# Reading a nanobody interface, round by round

The target was a cobalamin-dependent protein, possibly a single domain of it, and the binder was a nanobody of 126 residues. Nothing was measured at the bench: all structures and all effects on binding were model predictions.

Target sequence: MRRGLRTSRRPAAAGGLDVVLATIASDSHTWNLIFLELLLREWGHRVVNLGPCVPDALLRGECQARRPDLVVISTVNGHGADEGARLARTLRAAPGLGTVPLVIGGKLGTGQEDPLVSARNLVDAGFSAVFGHDNGGMARFRRFVDRVGAGARC

Starting nanobody: DVQLVESGGGLVQAGGSLRVSCAASGRTESLFSMGWFRQAPGKEREFVAAIDLFSDITYYADSVKGRFTISRDSAKNTVYLQMNSLKPEDTAVYYCAASRGTTVRLAKRPSGYNYWGQGTQVTVSS

The two are predicted to dock like this:
């Protein structure tokens, strides 16, 4: 009874967003996830941190069950461009996940790829936005999250 | 609440150029994309071009790629469609649209847009 009344239909306003946070299946790093979890909570959001090495199917199942307002992928192992695209296609093909805000950030390549081409490929695969490892990426991420919240308040 | 107002339509000869504009007002802070659709008499509304307002990534229908350019002025919440090398088959009512949705894949379909302008007529004569 109580769970049905408190699902992802809650107003996002000052109560924040329901966020699922994860990395890609091949990435075992945890510090980036912990940092982002704390930051998102400081901004007023509720975060479910799925941890490192999240298989695409597990992420899909968790997102379908939780119906988050935002899905954040953080990866720093250099495989984010290729594995991220596969992950996005998997999520977008799943019932109920076609429109959820989905973002990826961190160190997405090895430095030999053109970052603009990688970002376009990730967006084409289904990401809503891509945040690189540059100095401005955190500010742009904050603005994106705030804009998601503004849309939910409408 | 978001309002969209198109301007700049008109009559132009084949091979010519025209620029249409769309000014967005109201609660625009929730918008993630804007785009252009067109509808010729007796046809369904079809996608022309879109721009992601956060990343500035642009998308075009194959029929206009290389001839049309979408751009924006973030200071004025205005989106432009520069139409070059115009053909009679480009004749249509051009509609501006705006979306709160973050998924670009849906930005190529009318159902991906929450707000629509009134349309501006573009007529290309031979």
């Amino acid at each position: 009874m109580r769970r049905g009344l408190r699902t992802s239909r809650r107003p996002a306003a000052a109560g924040g967003l329901d966020v699922v946070l994860a990395t890609i299946a091949s990435d075992s790093h945890t510090w980036n996830l912990i940092f982002l979890e704390l930051l998102l909570r400081e901004w007023g959001h509720r975060v479910v941190n799925l941890g490192p090495c999240v298989p695409d199917a597990l992420l899909r199942g968790e997102c379908q069950a939780r119906r988050p307002d935002l899905v954040v992928i953080s990866t720093v192992n250099g495989h984010g461009a290729d594995e991220g695209a596969r992950l996005a296609r998997t999520l977008r093909a799943a019932p109920g996940l076609g429109t959820v805000p989905l973002v990826i950030g961190g160190k997405l390549g090895t430095g030999q790829e053109d970052p603009l081409v990688s970002a376009r490929n990730l967006v084409d695969a289904g990401f809503s936005a891509v945040f690189g490892h540059d100095n401005g990426g955190m500010a742009r991420f904050r603005r994106f999250v705030d804009r998601v919240g503004a849309g939910a308040r409408c | 609440d978001v309002q969209l107002v198109e301007s700049g339509g008109g009559l132009v000869q084949a091979g010519g150029s025209l620029r249409v504009s769309c000014a967005a007002s109201g609660r625009t802070e929730s918008l993630f994309s804007m785009g252009w659709f067109r509808q010729a008499p007796g046809k369904e509304r079809e996608f022309v071009a879109a721009i992601d307002l956060f990343s500035d990534i642009t998308y075009y229908a194959d029929s206009v790629k290389g001839r049309f350019t979408i751009s924006r002025d973030s200071a004025k919440n205005t989106v432009y469609l520069q139409m070059n090398s115009l053909k009679p088959e480009d004749t249509a009512v051009y509609y501006c649209a705006a979306s709160r949705g973050t998924t670009v894949r849906l930005a190529k379909r009318p159902s991906g847009y929450n707000y629509w302008g009134q349309g501006t007529q573009v007529t290309v004569s031979s």

Residues are numbered sequentially along each chain, not by an antibody scheme.

The starting design engaged the target with all three CDR loops. In CDR1, F32 lay against target F144, R147 and V148, and the backbone of L31 hydrogen-bonded to R147. In CDR2, F54 met target F131, R140, R143 and F144. I57 covered target R120 and V123, while Y59 and the T58 backbone bonded to target D124 and R120, respectively. In CDR3, T102 bonded to target S128, V104 rested on target V123, and R105 sat against the like-charged target R92.

Every round edited the parent sequence, meaning the highest-ranked design up to that point, and was compared with it.

## Round 1: F32W and T58E

With F32W and T58E, the design ranked far lower, and the model could not place it reliably. Tryptophan enlarged the ring facing target F144, R147 and V148. Glutamate added a negative charge where the binder's backbone had bonded to target R120, perhaps too near the acidic target D124. This round alone could not assign the blame.

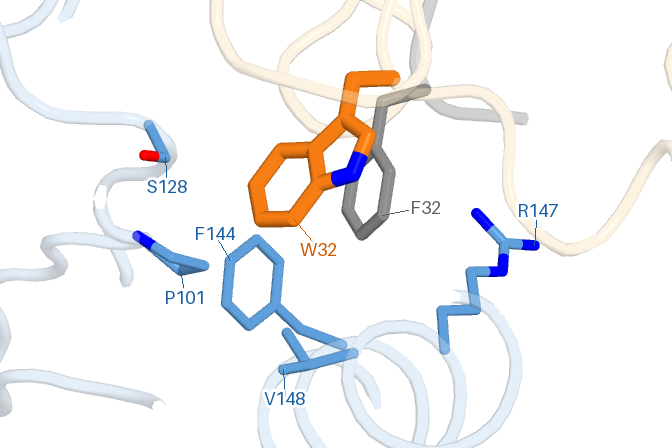
F32W beside target F144, R147 and V148, with the old side chain gray, the new one orange and target residues blue. Dashes in these pictures mark polar contacts in a single prediction; only those that persist from model to model count as bonds in the text.

## Round 2: E29D, F32W and D52Q

E29D, F32W and D52Q together ranked higher and became the parent sequence. D29, like the glutamate before it, only grazed target R147 and A150. W32 kept the phenylalanine's partners, offering them a broader ring. Q52 hydrogen-bonded to the backbone of target S128, which aspartate had merely brushed; glutamine is longer and can donate such a bond. Binder R105 also gained contact with target G126.

The credit was shared, but the acceptance of W32 here cast suspicion on T58E in round 1.

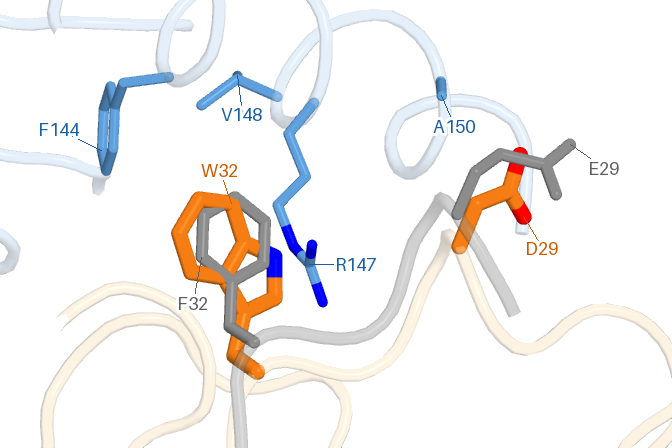
F32W and E29D with target F144, R147, V148 and A150.

## Round 3: T28I, Q52F and Y59F

The combination of T28I, Q52F and Y59F ranked far lower, leaving no trustworthy pose. T28 had been peripheral, near target R147. The phenylalanines removed the amide that bonded to target S128 and the hydroxyl that bonded to target D124. Losing those polar groups plausibly mattered, particularly if their partners were left facing nonpolar rings.

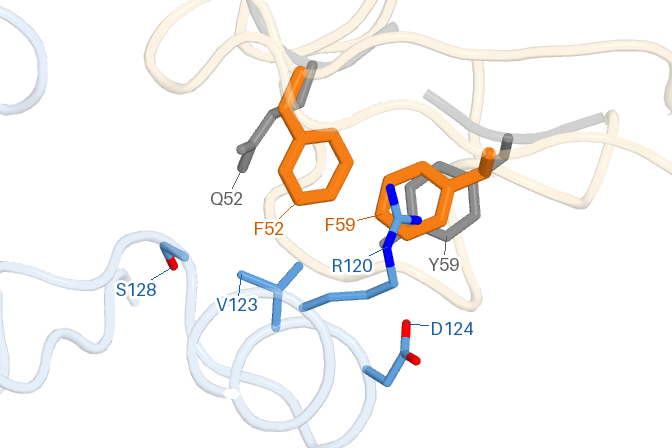
Y59F and Q52F near target R120, V123, D124 and S128.

## Round 4: L31A, Q52P and F54P

A far lower rank followed L31A, Q52P and F54P, and the docking became uncertain. Alanine could in principle have kept the L31 backbone bond to target R147. The prolines, however, removed the amide facing target S128 and the ring spanning target A129, F131, R140, R143 and F144. They may also have distorted CDR2, since proline restricts the backbone.

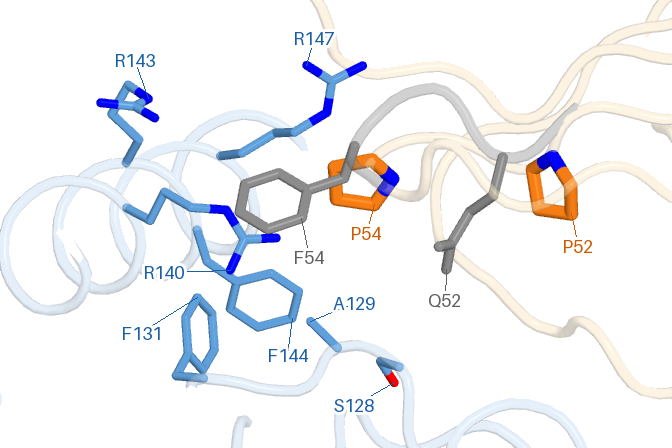
F54P and Q52P, laid onto the parent's pose, with target S128, F131, R140 and F144.

## Round 5: W32N, Q52H and Y59D

W32N, Q52H and Y59D sent the design far down the ranking, with no dependable complex. Asparagine offered little nonpolar surface to target F144 and V148. Histidine changed the geometry available for bonding to target S128, and aspartate faced target D124 with a like charge. Any of these could have been responsible.

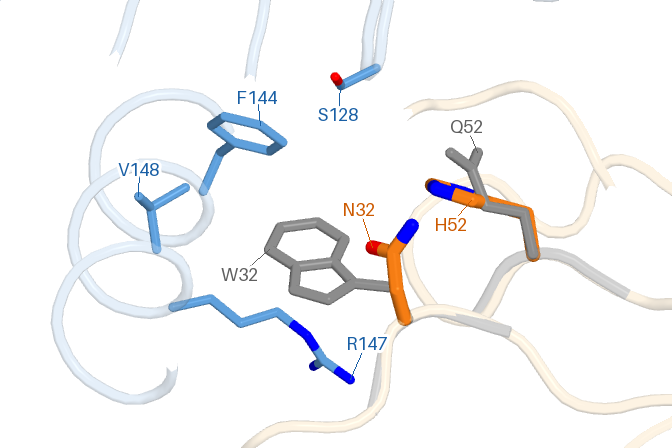
W32N and Q52H, laid onto the parent's pose, with target S128, F144, R147 and V148.

## Round 6: L31W, R100Y and R105N

The variant carrying L31W, R100Y and R105N ranked far lower and found no convincing orientation. L31 had bonded to target R147 through its backbone, and R100 had only skimmed target C154, so the new rings had no established pockets to fill. Asparagine removed the positive charge beside target R92, but also the long chain that had rested against R92 and G126. Any electrostatic relief did not rescue this combination.

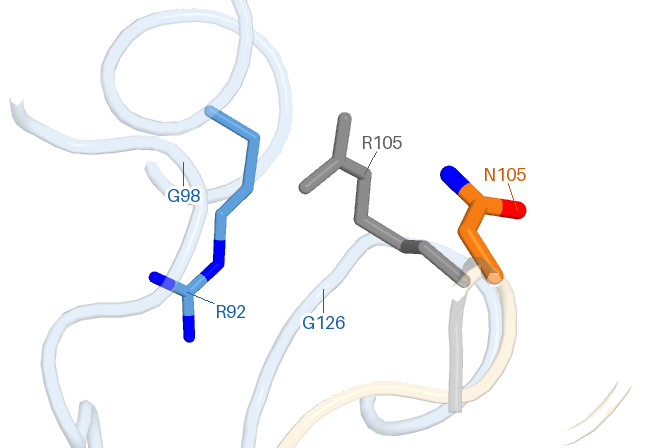
R105N near target R92, G98 and G126.

## Round 7: W32F, T102V and T103V

W32F, T102V and T103V ranked lower than the parent sequence. F32 kept target F144 and R147 but lost V148. V102 lay against target P101 and S128 and bonded to S128 through its backbone, though it lacked threonine's hydroxyl. V103 shifted from target R92 to T99, and binder R105 lost target G126.

New backbone bonds from binder T28 and D29 to target R147 did not compensate. The smaller ring and missing hydroxyls were all possible costs.

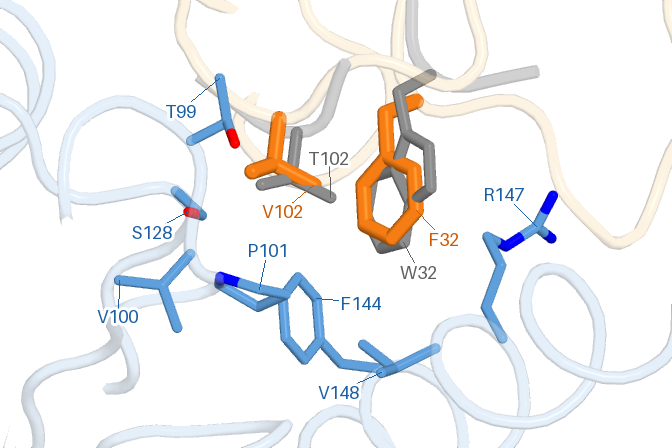
T102V and W32F with target P101, S128, F144, R147 and V148.

## Round 8: S30F, L31P and I57D

After S30F, L31P and I57D, the rank was far lower and the placement unreliable. S30 had sat at the rim, by target G151 and C154. Proline removed the backbone NH at binder position 31 and may have disturbed the bond to target R147. Aspartate replaced nonpolar contact with target R120 and V123 with a charge, probably a poor match for the valine despite the nearby arginine.

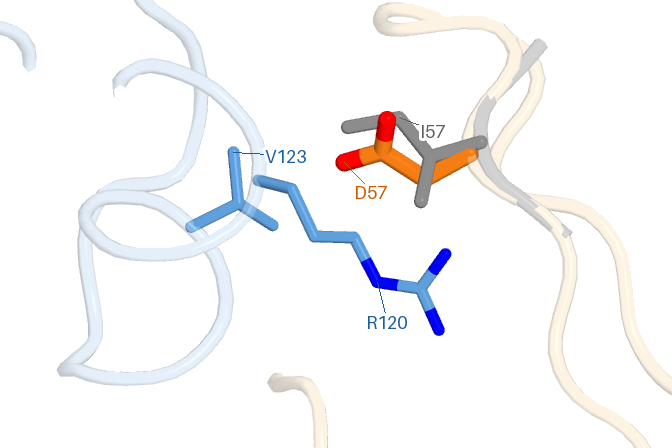
I57D, laid onto the parent's pose, beside target R120 and V123.

## Round 9: Q52F, T58S and R105W

Q52F, T58S and R105W ranked far lower, and no pose could be trusted. Serine was a mild change at a position that bonded to target R120 through its backbone. Tryptophan put a rigid ring where flexible arginine had met target R92 and G126. Q52F again removed the donor to target S128; its presence in round 3 as well made it a suspect, though it was never tested alone.

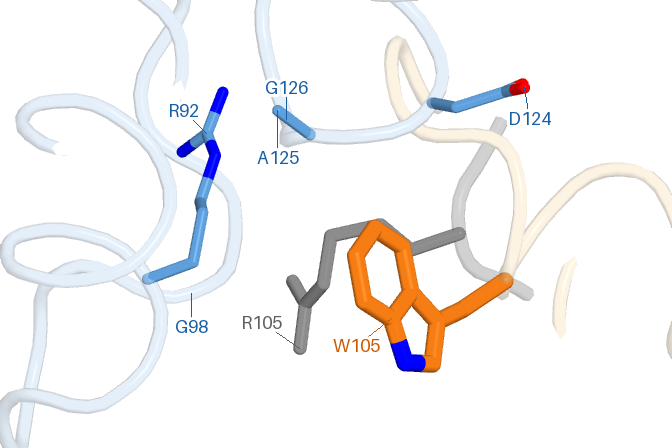
R105W among target R92, G98, D124, A125 and G126.

## Round 10: I57L and Y59H

The pair I57L and Y59H ranked far lower, without a settled binding arrangement. Leucine kept the nonpolar character facing target R120 and V123 but moved the branch point. Histidine can form hydrogen bonds, yet it is shorter than tyrosine and may not have reached target D124. Chemical similarity was evidently no guarantee of fit.

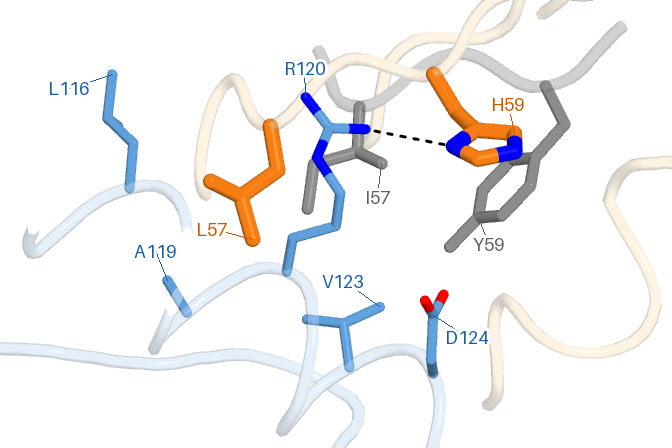
I57L and Y59H with target A119, R120, V123 and D124.

## Round 11: S30T and I57F

With S30T and I57F the design ranked higher, and both edits entered the parent sequence. T30 stayed peripheral, lightly touching target G151. F57 retained target R120 and V123 and extended to A119. A flat ring can cover small nonpolar residues and the hydrocarbon stem of an arginine, so fuller coverage of this helix was the likelier explanation, although neither edit was isolated.

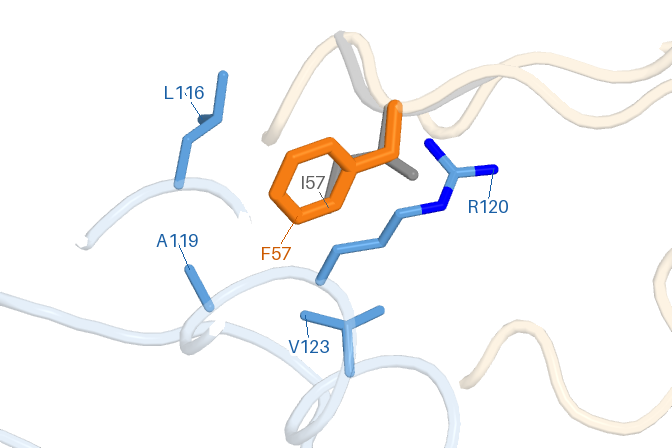
I57F beside target L116, A119, R120 and V123.

## Round 12: L53E, Y59R and R105P

L53E, Y59R and R105P produced a far lower rank. Several new contacts looked attractive: E53 settled against target R147, which leucine had only grazed, and R59 made a salt bridge to target D124 in place of tyrosine's hydrogen bond. P105 left target R92 and G126 for V123 and S128, and CDR1 gained contacts.

However, the bonds from binder T58 to target R120 and from binder T102 to target S128 disappeared, as did binder V104's contact with target V123. The proline may have reshaped CDR3, and the gains apparently could not pay for the wider disruption.

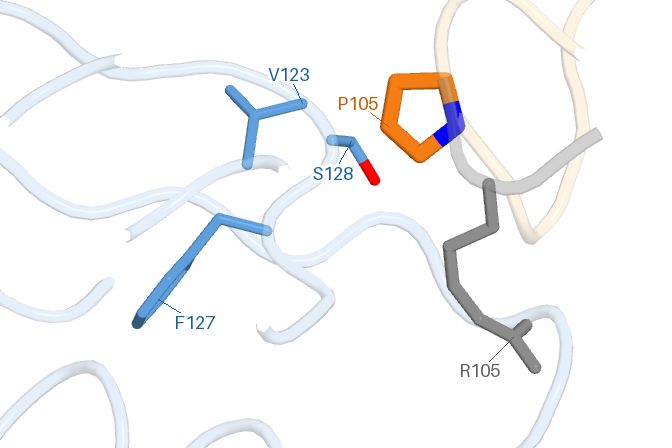
R105P with target V123, F127 and S128, the old binder laid onto the new pose.

## Round 13: W32F and T102V

Tried without T103V, W32F and T102V again ranked lower. F32 kept target F144, R147 and V148 this time, so the loss of V148 in round 7 could not explain both results. V102 once more touched target P101 and S128 and bonded through its backbone.

Elsewhere, binder Q52 lost its bond to target S128, and binder F54 lost target A129 and F131, while CDR1 gained bonds at the rim. The larger ring, the hydroxyl or both seemed to help seat the central interface.

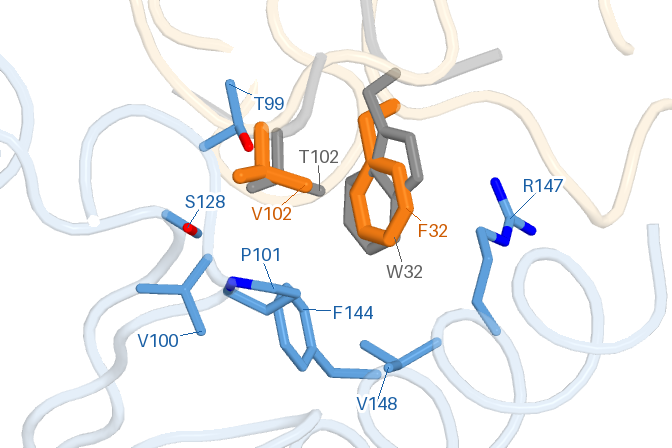
T102V and W32F near target P101, S128, F144, R147 and V148.

## Round 14: S55N and G101N

S55N and G101N lifted the design higher in the ranking and were carried forward. Neither original residue had held a consistent target contact. N55 now brushed target V123, S128 and R140, and N101 rested against target T99. Asparagine may have suited these partly polar surroundings by adding reach without charge, though the separate contributions remained unknown.

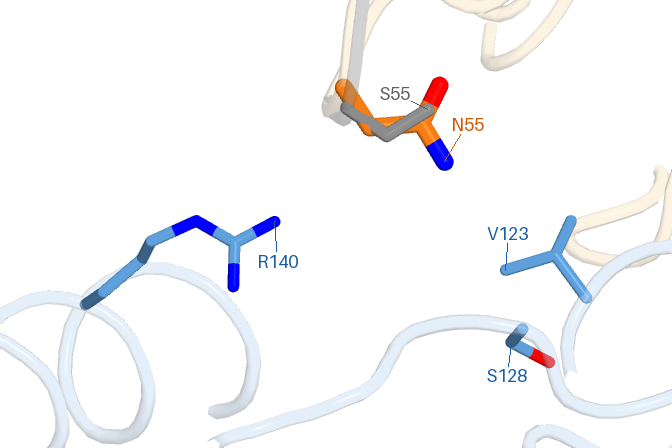
S55N near target V123, S128 and R140.

## Round 15: S33G, L106S and K108R

The rank was essentially unchanged by S33G, L106S and K108R, so the parent sequence stayed. Binder positions 33 and 108 made no lasting contact before or after, and serine gave up only leucine's faint touch on target T99. Binder T103 lost contact with target R92 at no evident cost.

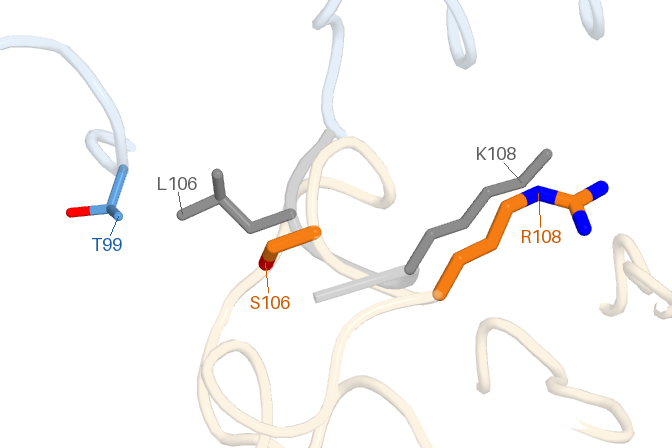
L106S and K108R with target T99.

## Round 16: S33G and V104A

S33G with V104A ranked about level with the parent sequence and was not kept. G33 remained out of contact, alanine hardly reached target V123 where valine had sat against it, and binder Q52 lost its bond to target S128. The contacts did not explain the steady rank, but suggested that neither interaction was indispensable in this background.

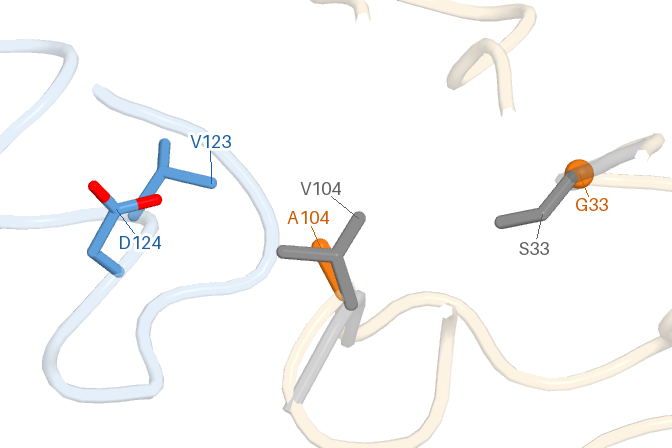
V104A and S33G with target V123 and D124.

## Round 17: T102Y and T103K

T102Y and T103K ranked far lower, and the model gave no credible complex. T102 had fitted against target P101 while bonding to S128, a space tyrosine may have overfilled. T103 had touched target R92 and bonded to the backbone of target G126. Lysine replaced its hydroxyl with a positive charge near that arginine, so repulsion was also plausible.

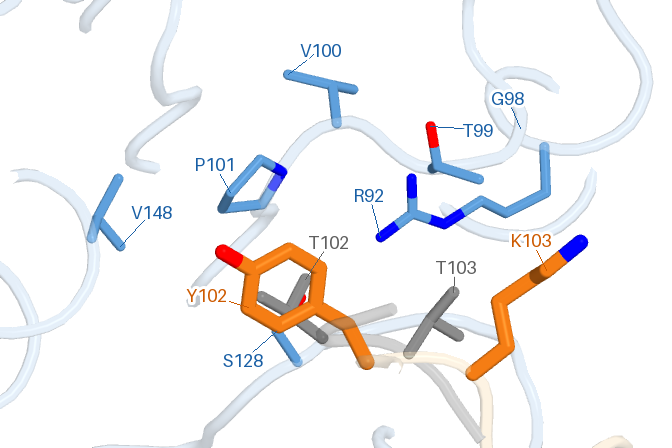
T102Y and T103K among target R92, T99, P101 and S128.

## The resulting design

The best design came from round 14 and carried E29D, S30T, F32W, D52Q, S55N, I57F and G101N. It ranked far higher than the start, and its interface was predicted with confidence.

Final nanobody: DVQLVESGGGLVQAGGSLRVSCAASGRTDTLWSMGWFRQAPGKEREFVAAIQLFNDFTYYADSVKGRFTISRDSAKNTVYLQMNSLKPEDTAVYYCAASRNTTVRLAKRPSGYNYWGQGTQVTVSS

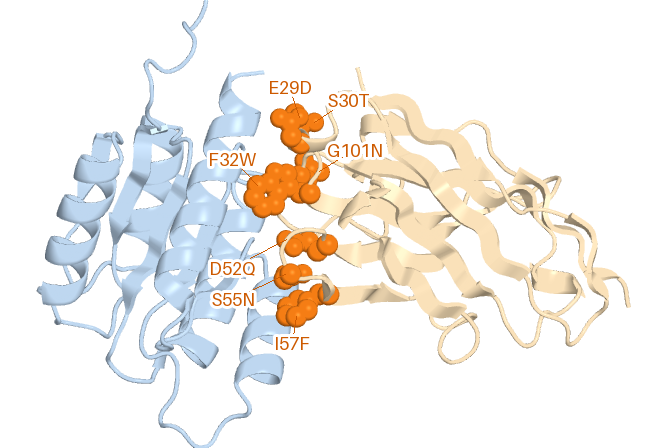
The whole final complex, with the target pale blue, the binder pale orange and side chains that differ from the start as orange spheres.

## What this target wanted

The predictions favored aromatic side chains over the target's helical surfaces: binder W32 against target F144, R147 and V148, binder F54 across target A129, F131, R140 and F144, and binder F57 over target A119, R120 and V123.

Around these rings, they favored neutral hydrogen-bonding groups of suitable length. Binder Y59 reached target D124, binder Q52 and T102 addressed target S128, and binder T103 met the backbone of target G126. The backbones of binder L31 and T58 held target R147 and R120. Asparagines at binder positions 55 and 101 added modest contact, while positions 33, 104, 106 and 108 tolerated the changes tried.

The predictions disfavored combinations that put prolines into contacting loops, acids at binder positions 57 to 59, or bulky groups at 52 and 102. Every variant replacing binder Y59 or R105 ranked far lower, despite the latter's like-charged neighbor. Because edits always came in groups, these were patterns rather than single-residue proofs. Overall, the model preferred extending contact while preserving the central interface to trading it for salt bridges or bonds at the rim.